The target was a bacterial RCK N-terminal domain-containing protein.

Target sequence: MLETLIKVVQIFKKEKIEYCLIGGLAMLLHNGRANTVDMDFYILVNDLKKISDLFLKLGYETRSAGDYQIKTKIDNVPIDLLYADHYVGADVVHRAVEKKLGNIFIRIATPEDLIVLKSIADRSIDKRDIEELRELFGKKLDEDYIEKKLRYVKKLLS

Starting minibinder: MTEEDYYNMTSEELTNEARKDLIEIKEKKGGKLTPKEVYKVYKKYRIFIVKMGISAFKKLVKEVN

The predicted pose of the binder on its target:
């Protein structure tokens, strides 16, 4: 898992792809709990086909899953690359924080943005993860940002 | 379908299923989709927003109308 994460991040850095880790592995790296077997990344790119071609050229099983998603597999770890150049996703990527893991830095969605994404997704597991993030970060969380972001998302849907 | 089934759908699959639901609602009543009907479909497929964003969902609704 960690070795695969490093490989993916090194590809993004070499190719100058803006990204951040989201989902269960992002929970783990914020010292939360997650039972995950895959990786989810937001990426900001002009051309998803160029990215899928890159991963195929590197020898990885890779396919397009529509205009917004590439599925690839590295070291038998499923990886989702989500096109994030939309209101919610772009902010998450640009606000991402760096965490040092060994000799590299990994960009990870902020705890606040993980709460936003999980509030939108709203599965039972997402609610538990939100509770855990609130326990871990407490008053360090920017609650006004979370509330404002979710209110704006709701406004855009009306 | 379970919550997990929707979250395991690809972006392409989510788009196709959401389109199908929107079309069925529109055809059953014979008019433009109301905001309440759109919200019901959004709520059913809410992972769509995480995977593709709000503008992609609004584009889909516009295409069906």
């Amino acid at each position: 898992m960690l070795e695969t994460l490093i490989k993916v991040v090194q590809i993004f850095k070499k190719e100058k792809i803006e990204y951040c880790l989201i989902g269960g592995l992002a929970m783990l790296l914020h010292n939360g709990r997650a039972n995950t077997v895959d990786m989810d990344f937001y990426i900001l790119v002009n051309d998803l086909k160029k990215i899928s071609d890159l991963f195929l050229k590197l020898g990885y099983e890779t396919r397009s899953a529509g205009d917004y998603q590439i599925k690839t597999k590295i070291d038998n770890v499923p990886i989702d690359l989500l096109y994030a150049d939309h209101y919610v996703g772009a902010d998450v990527v640009h606000r991402a924080v760096e965490k040092k893991l060994g000799n590299i830095f990994i960009r990870i969605a902020t705890p606040e943005d993980l709460i936003v994404l999980k509030s939108i997704a709203d599965r039972s597991i997402d609610k538990r993860d939100i509770e855990e993030l609130r326990e871990l970060f407490g008053k360090k969380l920017d609650e006004d940002y979370i509330e404002k972001k979710l209110r704006y998302v709701k406004k855009l849907l009306s | 379908m379970t919550e997990e089934d929707y979250y395991n759908m690809t972006s392409e699959e989510l788009t196709n299923e959401a389109r199908k639901d929107l079309i069925e609602i529109k055809e059953k009543k014979g008019g433009k989709l109301t905001p309440k009907e759109v919200y019901k479909v959004y709520k059913k497929y809410r992972i769509f927003i995480v995977k593709m964003g709000i503008s992609a969902f609004k584009k889909l609704v516009k295409e069906v109308n």

All structures and outcomes here were predicted by computer, and none was verified experimentally.

The first variant, I25Y+Y39F+M52F, gave a predicted gain over the starting design and became the template. In binder helix 4, M52 had rested against target Y68, whereas phenylalanine also reached Q69 and L82, a patch plausibly suited to a broad, nonpolar ring. F39 in helix 3 picked up target L157, while position 25 still had no lasting contact. The mutations' separate contributions were unknown.

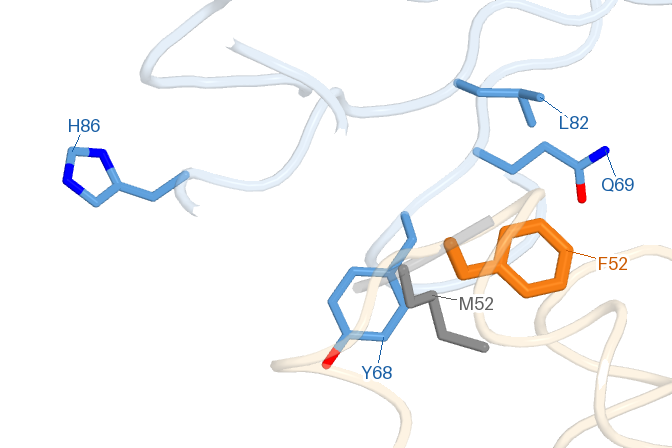
M52F beside target Y68, Q69, L82 and H86, with the old side chain gray, the new one orange and target residues blue. Here and below, any dashes link polar atoms that lie close in one sampled model; the text goes by what most predictions agree on, which may be fewer bonds.

E4D+E12Y+F52I brought a large predicted loss against this template. The smaller, branched I52 kept target Y68 but gave up Q69 and L82, suggesting that it underfilled the patch. D4 in helix 1 only grazed target R123, and Y12 in helix 2 preserved the backbone hydrogen bond to target A65.

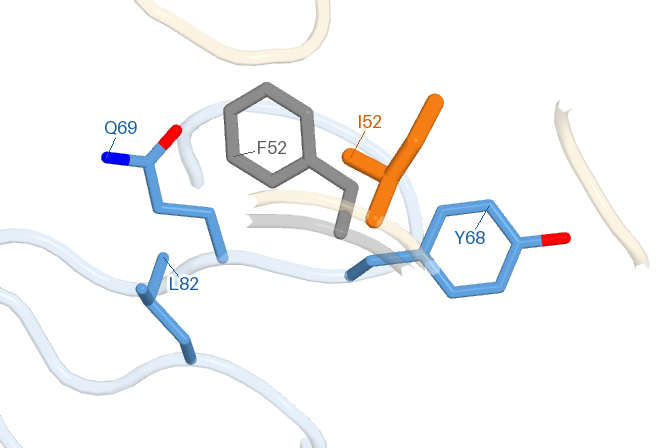
F52I with target Y68, Q69 and L82.

With Y7F+V50I+F52Y, the predicted loss was also large. F7 in helix 1 still lay against target R123, and I50 in helix 4 retained valine's target partners, Y42, L117, I120 and A121. Y52 hydrogen-bonded to target Q69 but left L82, perhaps a poor trade of nonpolar contact for polar.

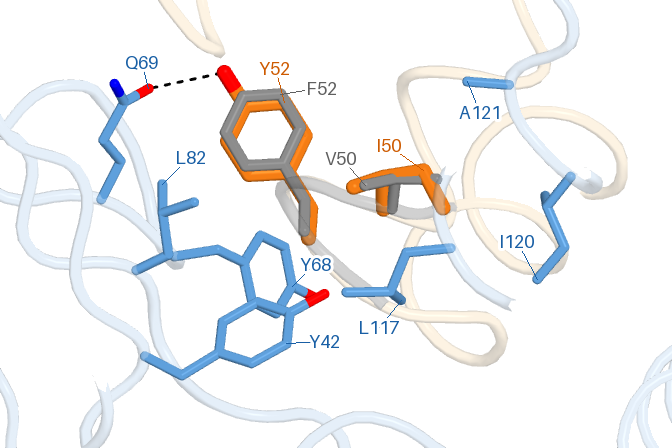
V50I and F52Y among target Y42, Y68, Q69, L82, L117, I120 and A121.

N8A+I54Q+K59D produced a large predicted loss, and the binder could not be placed reliably. In the template, I54 in helix 5 had nestled against target V88, V153 and L156, nonpolar neighbors probably ill suited to glutamine. Binder N8 and K59 had made little or no contact.

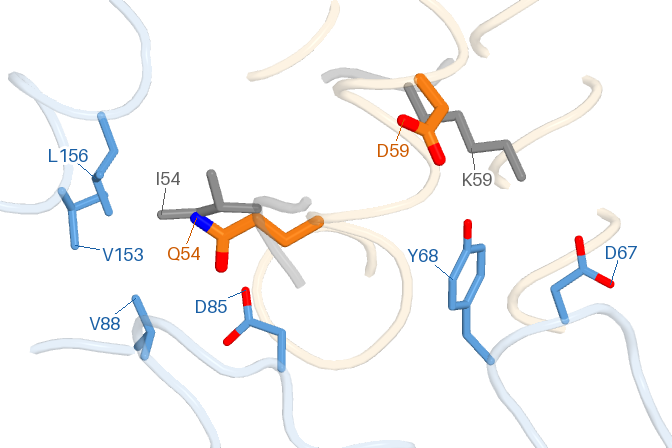
I54Q and K59D laid onto the template's pose, near target Y68, V88, V153 and L156.

Y7R+E12I+K59L registered a predicted loss. R7 formed salt bridges with target D38 and D40, but its positive charge sat close to target R123, possibly offsetting them. I12 touched target A65 and G66 without the former backbone hydrogen bond, and position 59 in helix 5 still only brushed target Y68.

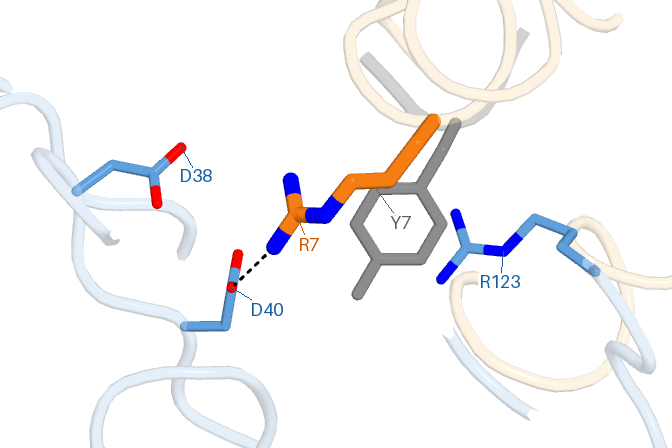
Y7R with target D38, D40 and R123.

S55L+A56V, both in helix 5, led to a large predicted loss with no dependable binding arrangement. S55 had skimmed target D85 and Y87, and A56 had sat against target Y68. There may have been too little room for the bulkier pair.

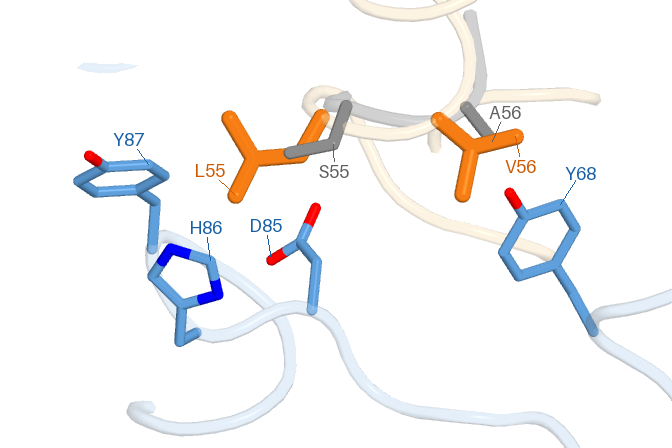
S55L and A56V near target Y68, D85, H86 and Y87.

E3L+P35E+A56I came out as a large predicted loss. In helix 1, E3 had contacted target R123 and hydrogen-bonded to the backbone of S124, a bond that leucine's side chain could not make. In helix 3, E35 surrendered proline's contact with the nonpolar target L157. I56 still met target Y68.

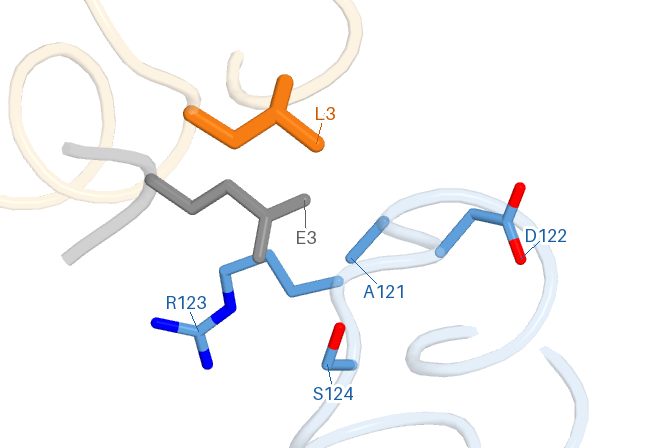
E3L beside target A121, D122, R123 and S124.

Y7F+F52Y+A56D gave a large predicted loss and an uncertain placement. Besides repeating Y7F and F52Y, it put a charge where A56 had met the ring of target Y68, and shielding that charge from water may have been costly.

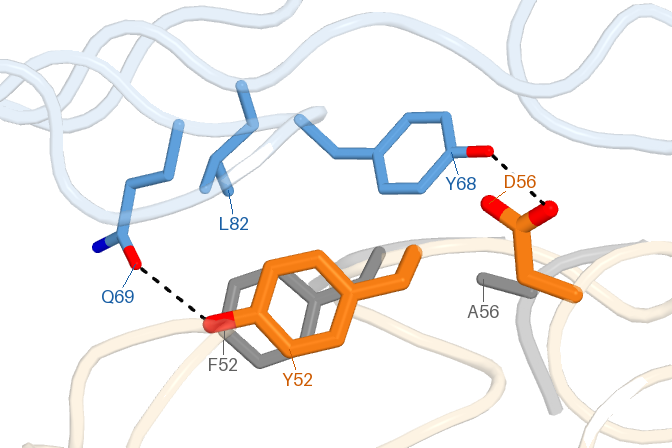
F52Y and A56D with target Y68, Q69 and L82.

For Y7P+I47L+G53N, a large loss was predicted, and the binder shifted on the target. P7 lost target R123, L47 in helix 4 lost target A121 and R123, and the loop residue N53 found target Y68 and the backbone of Y83. Hydrogen bonds from binder E3 to target S124 and from the backbone of binder S11 to target A65 also vanished. Putting proline in a helix and removing a loop glycine could each have strained the binder's backbone.

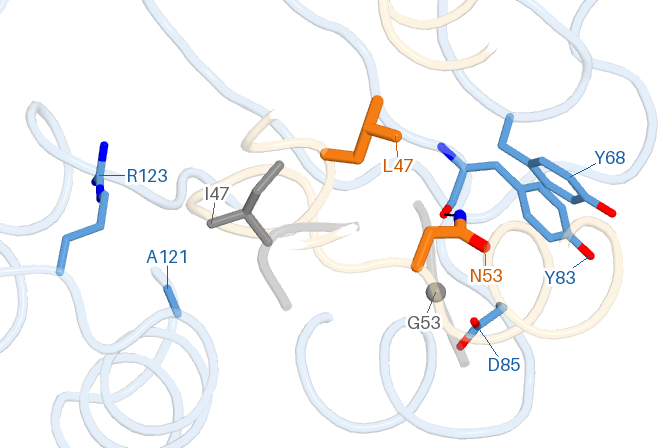
G53N and I47L with target Y68, Y83, D85, A121 and R123.

E12D+K36Y+R46K caused a large predicted loss. K46 in helix 4 kept arginine's salt bridge to target D122, and Y36 in helix 3 added target K154 to its L157 contact. D12 lost the backbone bond to target A65, but these modest changes did not clearly explain so steep a drop.

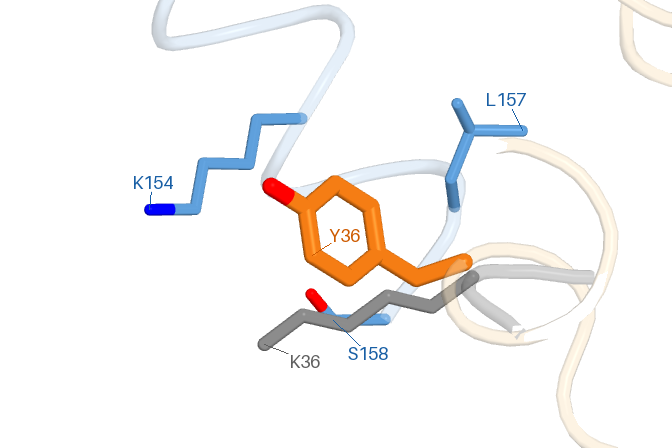
K36Y near target K154, L157 and S158.

S11Q+S55Y likewise showed a large predicted loss. In helix 2, the longer Q11 bonded to the backbone of target D67, Y68 and Q69, while Y55 settled against target Y87. Elsewhere, binder P35 left target L157 and binder K36 lost its backbone bond there, so the new contacts may have come at the expense of existing ones.

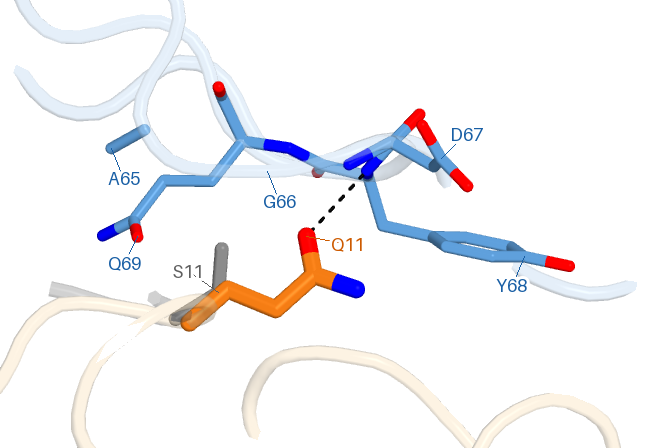
S11Q alongside target A65 through Q69.

K51L+F52Y resulted in a large predicted loss. L51 in helix 4 touched target L82 as lysine had, while Y52 again exchanged L82 for a hydrogen bond to target Q69. Backbone bonds from binder K36 and I54 also disappeared. The added hydroxyl looked unfavorable, though it was never tried alone.

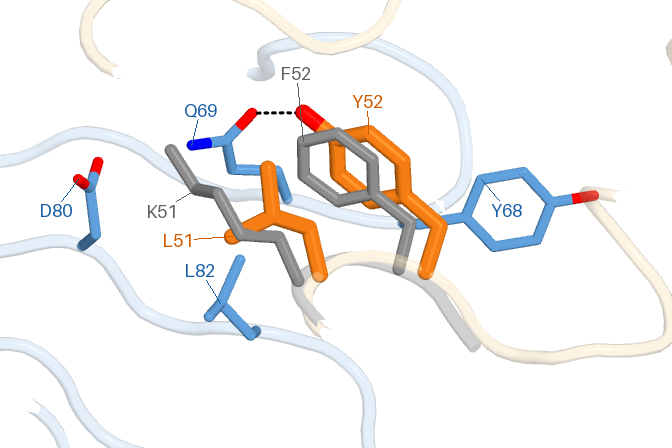
F52Y and K51L with target Y68, Q69, D80 and L82.

Y7F+F52Y+I54K yielded a large predicted loss and no trustworthy model of the complex. Lysine put a charge where I54 had faced nonpolar target side chains, a likely mismatch, although both accompanying mutations had already appeared in losing variants.

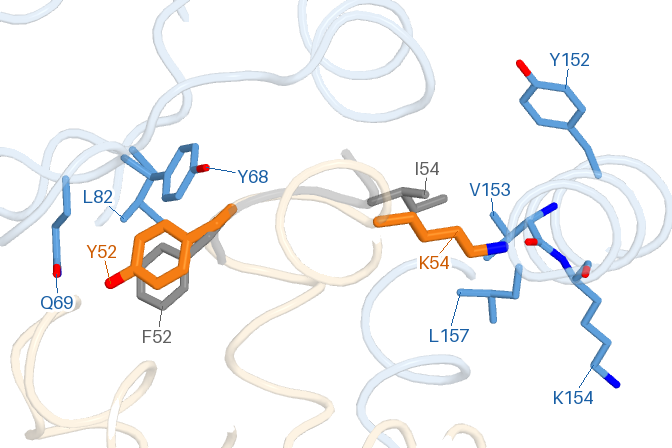
F52Y and I54K laid onto the template's pose, near target Y68, Q69, L82, V153 and L157.

The outcome of E3P+V50A+I54Q was a large predicted loss. P3 lacked the bond to target S124, and the short A50 no longer reached target L117. Q54 kept target L156 but lost V88, V153 and the backbone bond to D85. Thinner nonpolar packing probably contributed.

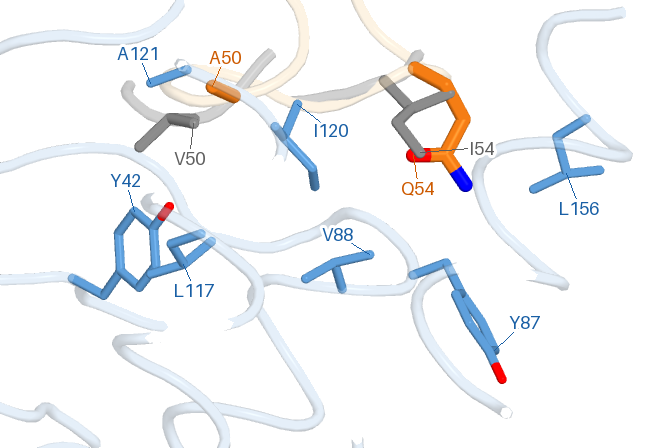
V50A and I54Q among target Y42, V88, L117, I120, A121 and L156.

F39S+R46Q incurred a large predicted loss. The small S39 hardly reached target L157. Neutral Q46 bonded to the backbone of target I120 but gave up A121 and the salt bridge to D122, so either reduced packing or lost charge pairing could have mattered.

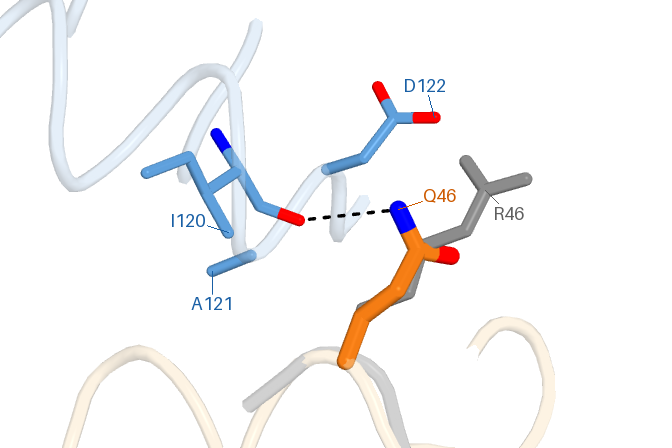
R46Q beside target I120, A121 and D122.

With Y7D+F57L came a large predicted loss. D7 made a salt bridge to target R123, while L57 in helix 5 kept only a glancing contact with target L157, where phenylalanine had rested. The new charge pair apparently could not make up for removing two aromatic rings.

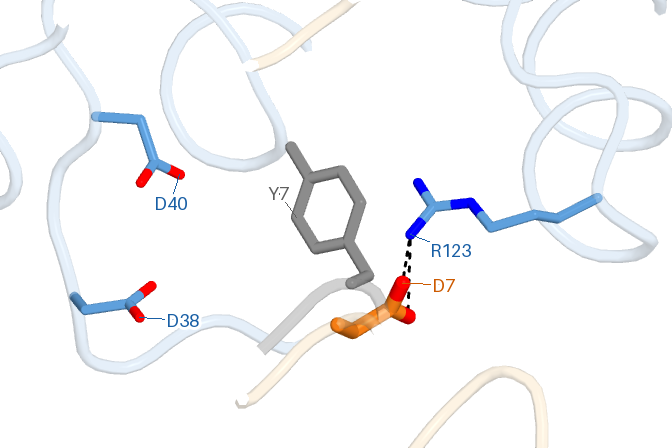
Y7D with target D38, D40 and R123.

K36M+K59I gave a predicted gain and became the template. M36 retained the packing and backbone bond with target L157 and added K154, while I59, like lysine, only brushed target Y68. A flexible, uncharged side chain may have suited the neighborhood of target K154 better than another lysine. However, Y36 had made the same contacts in a losing variant, and neither mutation here was isolated.

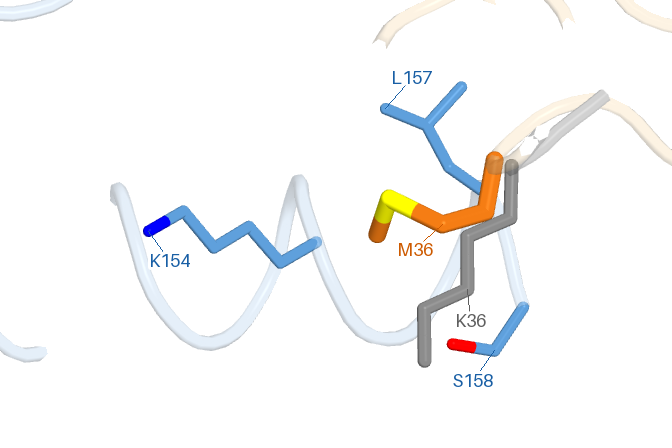
K36M near target K154, L157 and S158.

The best design carried I25Y+K36M+Y39F+M52F+K59I, a large predicted gain over the start.

Final sequence: MTEEDYYNMTSEELTNEARKDLIEYKEKKGGKLTPMEVFKVYKKYRIFIVKFGISAFKILVKEVN

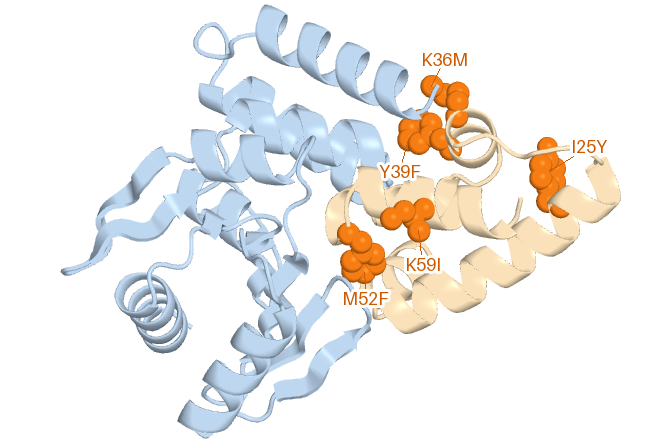
The whole final complex, with the target pale blue, the binder pale orange and side chains that differ from the start as orange spheres.

For this target, the predictions favored a nonpolar center on binder helices 4 and 5: phenylalanine at 52 against target Y68, Q69 and L82, valine at 50 against L117, I120 and A121, isoleucine at 54 against V153 and L156, and a small alanine at 56 beside Y68. They also favored surrounding target L157 with binder P35, M36, F39, I49 and F57.

Around that center, the preferred design paired binder R46 with target D122, set binder E3 and Y7 against target R123, and held target A65 through the backbones of binder S11 and E12. The predictions disfavored variants with tyrosine or isoleucine at 52, polar or charged residues at 54, or extra bulk at 55 and 56, although mutations always came in groups, leaving individual blame uncertain. Overall, they favored extending nonpolar contact while preserving the backbone hydrogen bonds.